User: A lone methionine sits among glutamates in a loop of my target, a Crp/Fnr family transcriptional regulator from Persicobacter.

The target sequence is: MTDVIRELIPENILRENGAQLVEGARGMEIFSEGEAPVFYYQVESGAVKMAHFAEDGREFVQGVFHKGESFGEPAIFGDFPYPSGAFMLEKGRLWKLPSEKLMALLEKRPDLHFKFTRNLSHRLRYKAIMQSENVGAAPQRILRLIEYSMEQAREKKPFLVPLTRQQIADLTGLRVETVIRTIKKLEQKGDLEIADKKVWLK

The starting nanobody is: QVQLVESGGALVQPGGSLRLSCAASGFTSSNYSYRWYRQAPGKEREWVAGMNSKGNYKSYEDSVKGRFTISRDDARNTVYLQMNSLKPEDTAVYYCNVTGKEEYWGQGTQVTVSS

In silico complex, binder last:
Amino acid sequence: MTDVIRELIPENILRENGAQLVEGARGMEIFSEGEAPVFYYQVESGAVKMAHFAEDGREFVQGVFHKGESFGEPAIFGDFPYPSGAFMLEKGRLWKLPSEKLMALLEKRPDLHFKFTRNLSHRLRYKAIMQSENVGAAPQRILRLIEYSMEQAREKKPFLVPLTRQQIADLTGLRVETVIRTIKKLEQKGDLEIADKKVWLK
Amino acid sequence: QVQLVESGGALVQPGGSLRLSCAASGFTSSNYSYRWYRQAPGKEREWVAGMNSKGNYKSYEDSVKGRFTISRDDARNTVYLQMNSLKPEDTAVYYCNVTGKEEYWGQGTQVTVSS
């Protein structure tokens, strides 16, 4: 039993169904925006970013994914091209499973299928909350992101925020300088604690 | 039918430069990402550089950053790897890789960096 890792699909089940564990170097692209979603990916180690880049180099981050999380799978379920590229943020390993094998697995294991349904429902709820806060002040946007991250990790307070200041900036639409300043203000108010350069939700 | 033909591998002295080419045929580059891999004797194949299908994201393995540059010529459907400040540890067979809906590999071109 490895519920502490909070895997979408347990690693033994992935292995039994023909998934391969592949290496990813920092900065390596995993798949491009617009490609057909022919593989399921789940992070074994490291971190992955989904983003697309405008011609002028501007980056639009859609999400950051850590150990046990999956990325890109909405494209498999919805049968549409990847809406953005995926990139290794740090060296790590990924479970890689052909999408047809994923669908066959989920047909045999509806309990696993419901994990994805629950996960996608939480993503939808978070997006709805962030839309209602679309003019919200920086502290609210940062706290909502952190609370969502805690929910996705299935952790309880005190929660170590697994995001850098730059990643928080990317995911909230704030400048990194604003994130840094705002996190210090939130610490002063008692909402957060900074220890060893790391951020904790208390 | 997709074909990948690498060229440009040679023997060069440390500090030298080489430009590798990968001529692709049988598809349009807009649907595929380009990557360069290398394999030194007795080692596993490793990723070196990559460029997404749109050409607006390029990435490099840490040991080659600042020395290697990936680029492409859409008119010729050719991908390049410019390798500068070459070191003996860059000695390897270099492979062109194209990935998207399907994955293709070239046969490789030998790069040797030796005095």

Reply: The structures and binding effects that follow are plausible, but all are computed rather than measured. Each round mutates the best binder so far, called the parent. Numbering runs sequentially along each chain, without an antibody scheme.

User: How does Thr99 to Glu, in CDR3, fare against the parent?

Reply: It is predicted to fare about equally, so the parent stays. Threonine only grazes the target's Glu35, while glutamate forms a salt bridge with its Lys96. The cost of taking those charges out of water may cancel the gain.

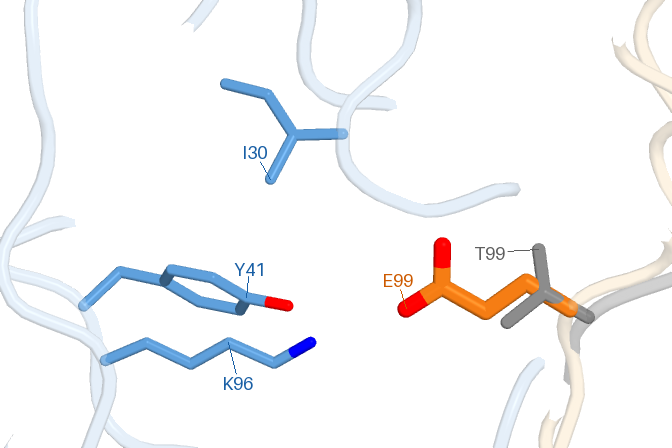
Thr99 to Glu is shown with the old side chain gray, the new one orange, and target Ile30, Tyr41 and Lys96 blue. Dashes in these pictures mark polar contacts in a single prediction; only those that persist from model to model count as bonds in the text.

User: Rank Arg35 to Asp, in CDR1, against the parent: which binds more strongly?

Reply: The parent, by a wide predicted margin. Arginine rests against target Met28 and hydrogen-bonds to the backbone of Glu29 and Ile30. With aspartate, no reliable binding arrangement emerges. A short acid probably cannot replace those bonds, and this acidic loop may repel it.

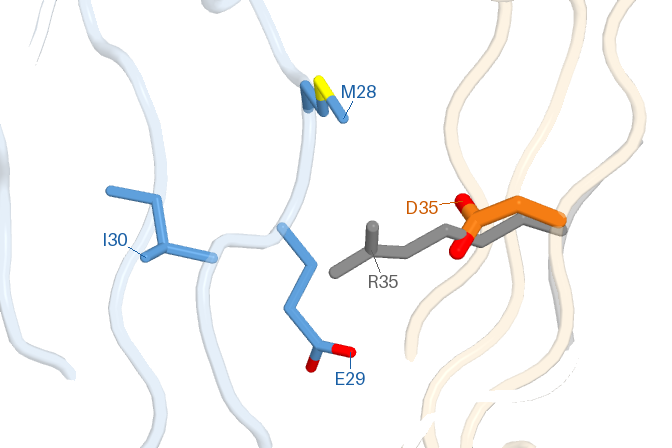
Arg35 to Asp is shown with target Met28, Glu29 and Ile30.

User: Is my colleague right that Ser33 to Asp, in CDR1, weakens binding?

Reply: Yes, predicted binding is far weaker. Serine hydrogen-bonds to target Glu29, Ser32 and Glu35, whereas the mutant cannot be placed with confidence. A negative charge between those glutamates is the likely trouble.

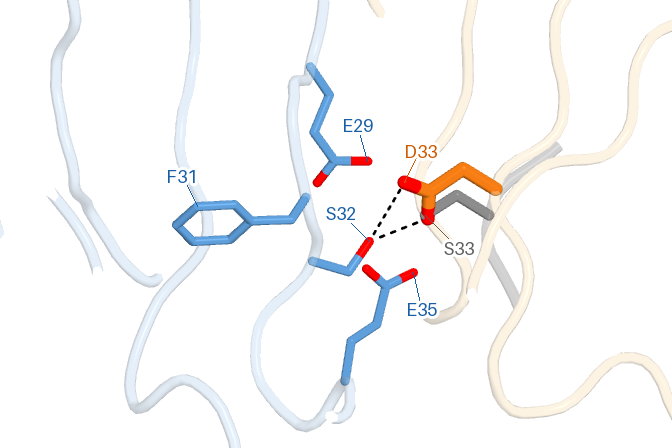
Ser33 to Asp is shown with target Glu29, Ser32 and Glu35.

User: How do Tyr32 to Thr in CDR1 and Gly100 to Ala in CDR3 fare together?

Reply: They fare better in the prediction, and both enter the new parent. Binder position 32 has no lasting contact before or after, while position 100 goes from brushing target Glu35 to brushing Ala36 and Val38.

Elsewhere, the binder's Glu103 gains packing against target Phe39 and a salt bridge with Lys96. Binder Ser53 gains a hydrogen bond to the target's Glu33 backbone, and binder Arg35 loses its bond to the Glu29 backbone. The loops may settle differently, but neither mutation can be credited alone.

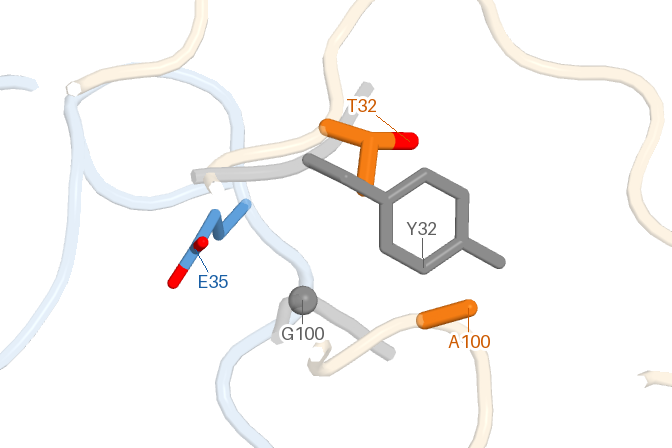
Tyr32 to Thr and Gly100 to Ala are shown with target Glu35.

User: Which binds more strongly, the parent or Arg35 to Tyr with Thr99 to Met?

Reply: The parent is predicted to be far stronger. Its Arg35 bonds to the target's Ile30 backbone and pairs with Glu35, while its Thr99 skims target Glu35 and Val38. The mutant has no dependable placement. Given the aspartate result, losing arginine is the likelier cause, though this round cannot separate the mutations.

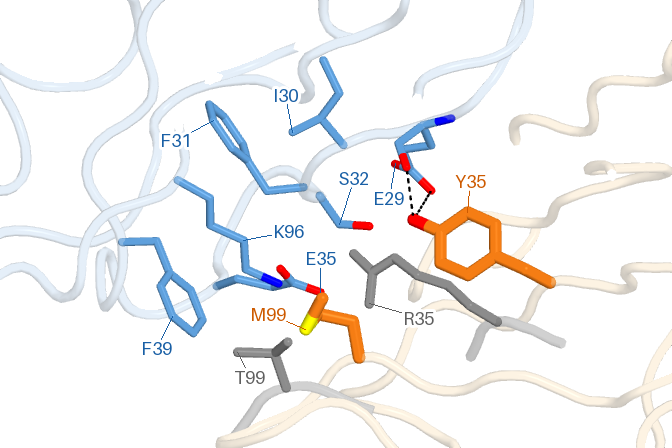
Arg35 to Tyr and Thr99 to Met are shown with target residues including Ile30, Glu35, Phe39 and Lys96.

User: My colleague expects poorer binding from Arg35 to Ala with Ser59 to Arg, in CDR2. Is that so?

Reply: Yes, modelled binding is much poorer, with no trustworthy complex. Alanine cannot supply arginine's hydrogen bond or salt bridge, and a bulky residue at 59 may disrupt serine's bond to the target's Gly27 backbone. Either or both could be responsible.

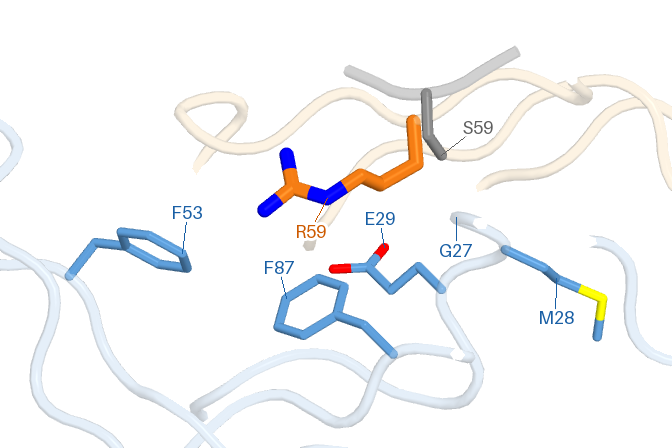
Ser59 to Arg is shown with target residues including Gly27, Met28 and Glu29.

User: How does Asn56 to Pro, in CDR2, fare?

Reply: Far worse, by prediction. Asparagine only grazes target Phe53, so that contact hardly explains why the mutant finds no convincing fit. Proline restricts the backbone and lacks an amide hydrogen, which may distort CDR2.

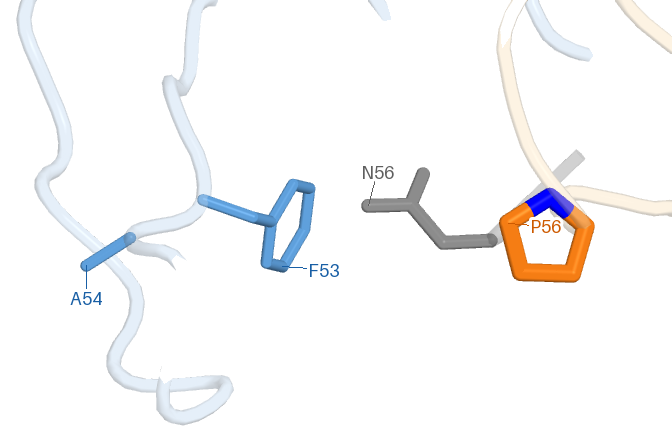
Asn56 to Pro is shown with target Phe53 and Ala54.

User: Rank Ser53 to Arg, in CDR2, against the parent.

Reply: The variant is predicted to bind more strongly and becomes the parent. Like serine, arginine hydrogen-bonds through its own backbone to target Ser32 and also bonds to the Glu33 backbone. It adds packing against target Gly34. A long side chain can plausibly lie over that glycine, with a charge that suits the acidic surroundings.

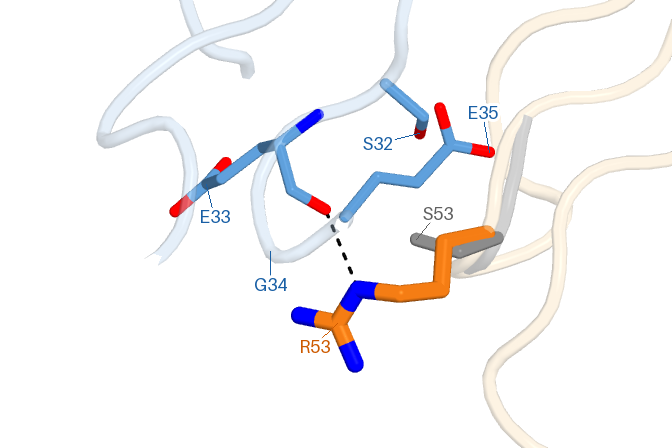
Ser53 to Arg is shown with target Ser32, Glu33, Gly34 and Glu35.

User: Does Met51 to Leu in CDR2, with Glu103 to Ile in CDR3, bind more poorly, as my colleague thinks?

Reply: Yes, computed binding is far poorer. Either residue at 51 only brushes target Glu29. Isoleucine at 103 still lies against target Phe39 but loses the salt bridge to Lys96.

The binder's Arg53 and Tyr57 also lose hydrogen bonds to the target backbone at Glu33 and Gly27, respectively, although its Trp47 gains packing on Gly27 and its Asn56 a bond to the Phe53 backbone. The lost salt bridge is a plausible cause, but it is not tested alone.

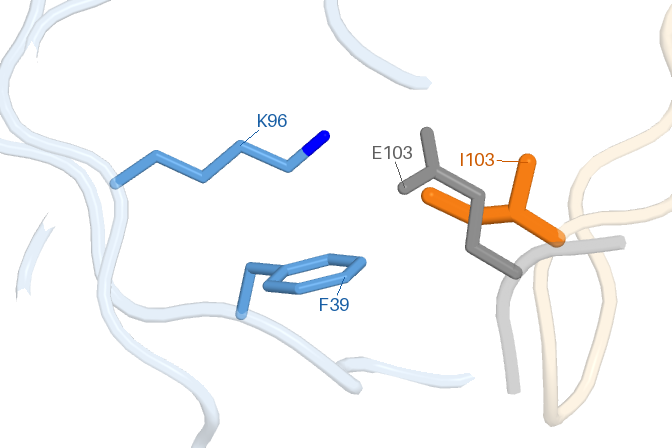
Glu103 to Ile is shown with target Phe39 and Lys96.

User: How do Met51 to Gly and Asn52 to Arg, both in CDR2, fare?

Reply: They are predicted to fare much worse. Both original residues lightly touch target Glu29, and the asparagine also skims Ser32. Such faint contacts do not explain why the mutant cannot be reliably positioned. Glycine might loosen the loop, or arginine might crowd it.

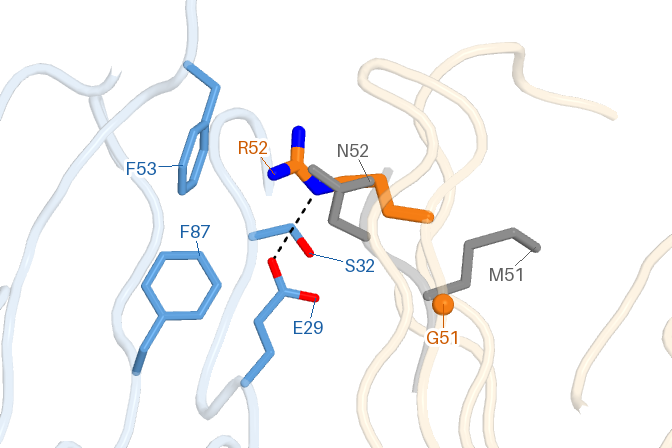
Met51 to Gly and Asn52 to Arg are shown with target Glu29, Ser32, Phe53 and Phe87.

User: Which is stronger, Arg53 to His or the parent?

Reply: The parent is expected to bind more strongly, so arginine stays. Histidine keeps the existing hydrogen bonds and adds another to target Ser32, but leans on Glu33 instead of Gly34. Arginine's reach and steadier positive charge may matter more than the extra bond.

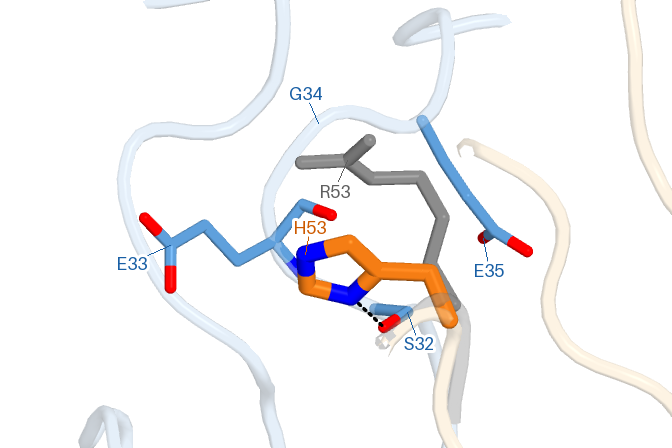
Arg53 to His is shown with target Ser32, Glu33, Gly34 and Glu35.

User: My colleague thinks Ser33 to Ala binds more poorly. Do you agree?

Reply: No, it is predicted to bind more strongly, and it becomes the parent. Serine's hydrogen bond to target Glu35 gives way to packing against the same residue, while binder Arg35 loses its bond to the target's Ile30 backbone. Together with the aspartate result, this suggests that being small and uncharged matters more here than hydrogen bonding.

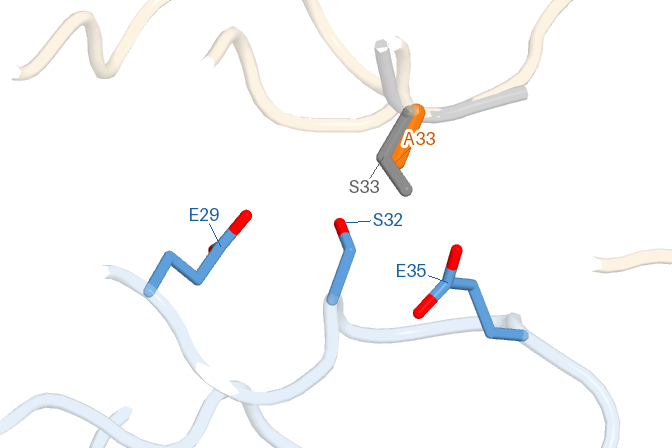
Ser33 to Ala is shown with target Glu29, Ser32 and Glu35.

User: How does Thr99 to Ile fare?

Reply: About equally in the prediction, so threonine stays. Light touches on target Glu35, Ala36 and Val38 become hydrophobic packing against Val38 and Phe39. However, binder Ser59 loses its bond to the target's Gly27 backbone, which may offset the gain.

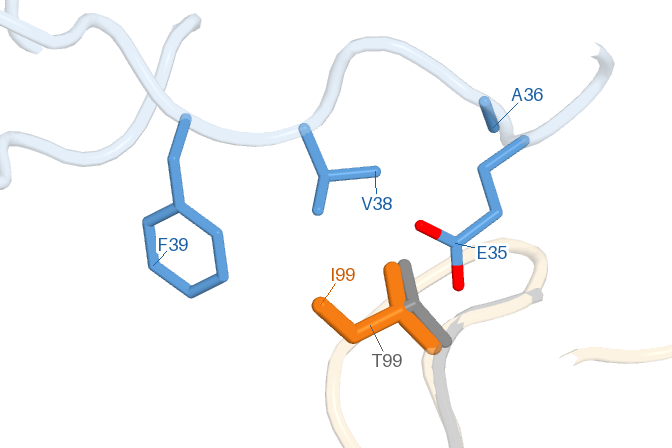
Thr99 to Ile is shown with target Glu35, Ala36, Val38 and Phe39.

User: Rank Lys101 to Arg, in CDR3, against the parent.

Reply: Their predicted binding looks equivalent, and lysine stays. Both side chains are positive and merely graze target Val38, so the exchange probably changes little at the interface.

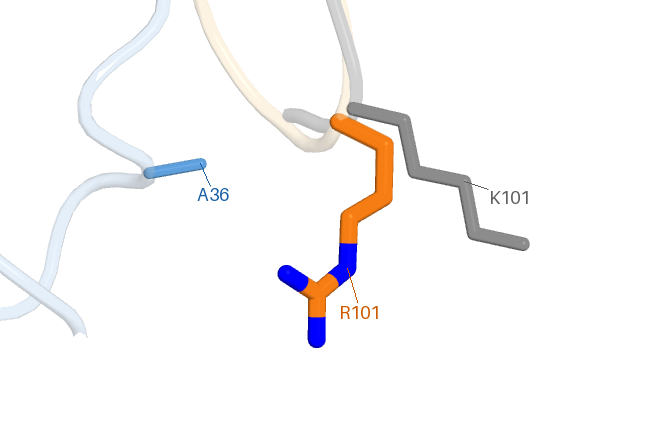
Lys101 to Arg is shown with target Ala36.

User: Is Ser29 to Phe, in CDR1, weaker, as my colleague suspects?

Reply: No, modelled binding is comparable, and the parent stays. Neither residue keeps in contact with the target. Elsewhere, binder Lys65 comes near the similarly charged target Arg26, with no evident net penalty.

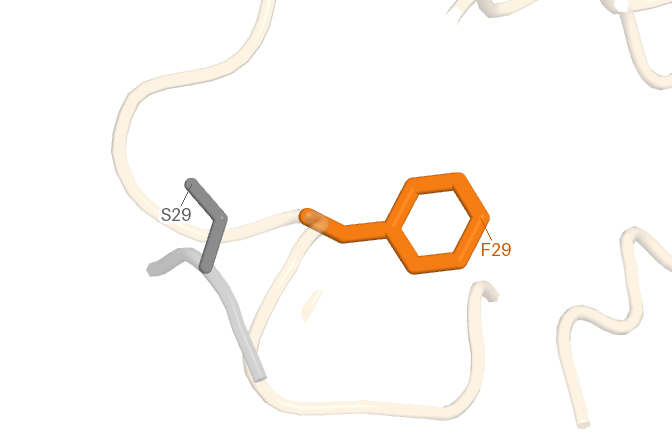
Ser29 to Phe is shown with the old binder laid onto the new pose and no target residue near enough to draw.

User: Which design is best overall?

Reply: The one carrying Tyr32 to Thr, Ser33 to Ala, Ser53 to Arg and Gly100 to Ala. It is predicted to bind far better than the start, with moderate confidence in its interface.

Its sequence is: QVQLVESGGALVQPGGSLRLSCAASGFTSSNTAYRWYRQAPGKEREWVAGMNRKGNYKSYEDSVKGRFTISRDDARNTVYLQMNSLKPEDTAVYYCNVTAKEEYWGQGTQVTVSS

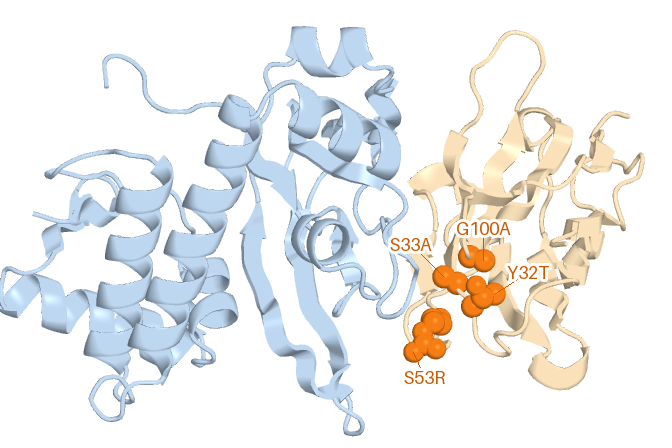
The whole final complex has the target pale blue, the binder pale orange and the mutated side chains as orange spheres.

User: What does this target want from a binder?

Reply: The predictions favor long, positive side chains facing its acidic loop: binder Arg35 pairs with target Glu35, Lys54 pairs with target Glu33, and Arg53 lies over target Gly34. They favor small, neutral alanine at binder position 33, and Thr32 with Ala100 as a pair. An acid appears to suit position 103, which meets target Lys96 and Phe39.

Aromatic residues and backbone bonds complete the modelled interface. Framework Trp47 covers target Ala25 and Met28, binder Tyr57 rests on target Glu29, Phe53 and Phe87, and both Tyr57 and Ser59 bond to the target's Gly27 backbone.

The predictions argue against replacing binder Arg35, or putting aspartate at 33, histidine at 53 or proline at 56. Changes at 51, 52, 59 and 103 look risky, though they are tested only in pairs, while the single mutations at 29, 99 and 101 offer no predicted gain.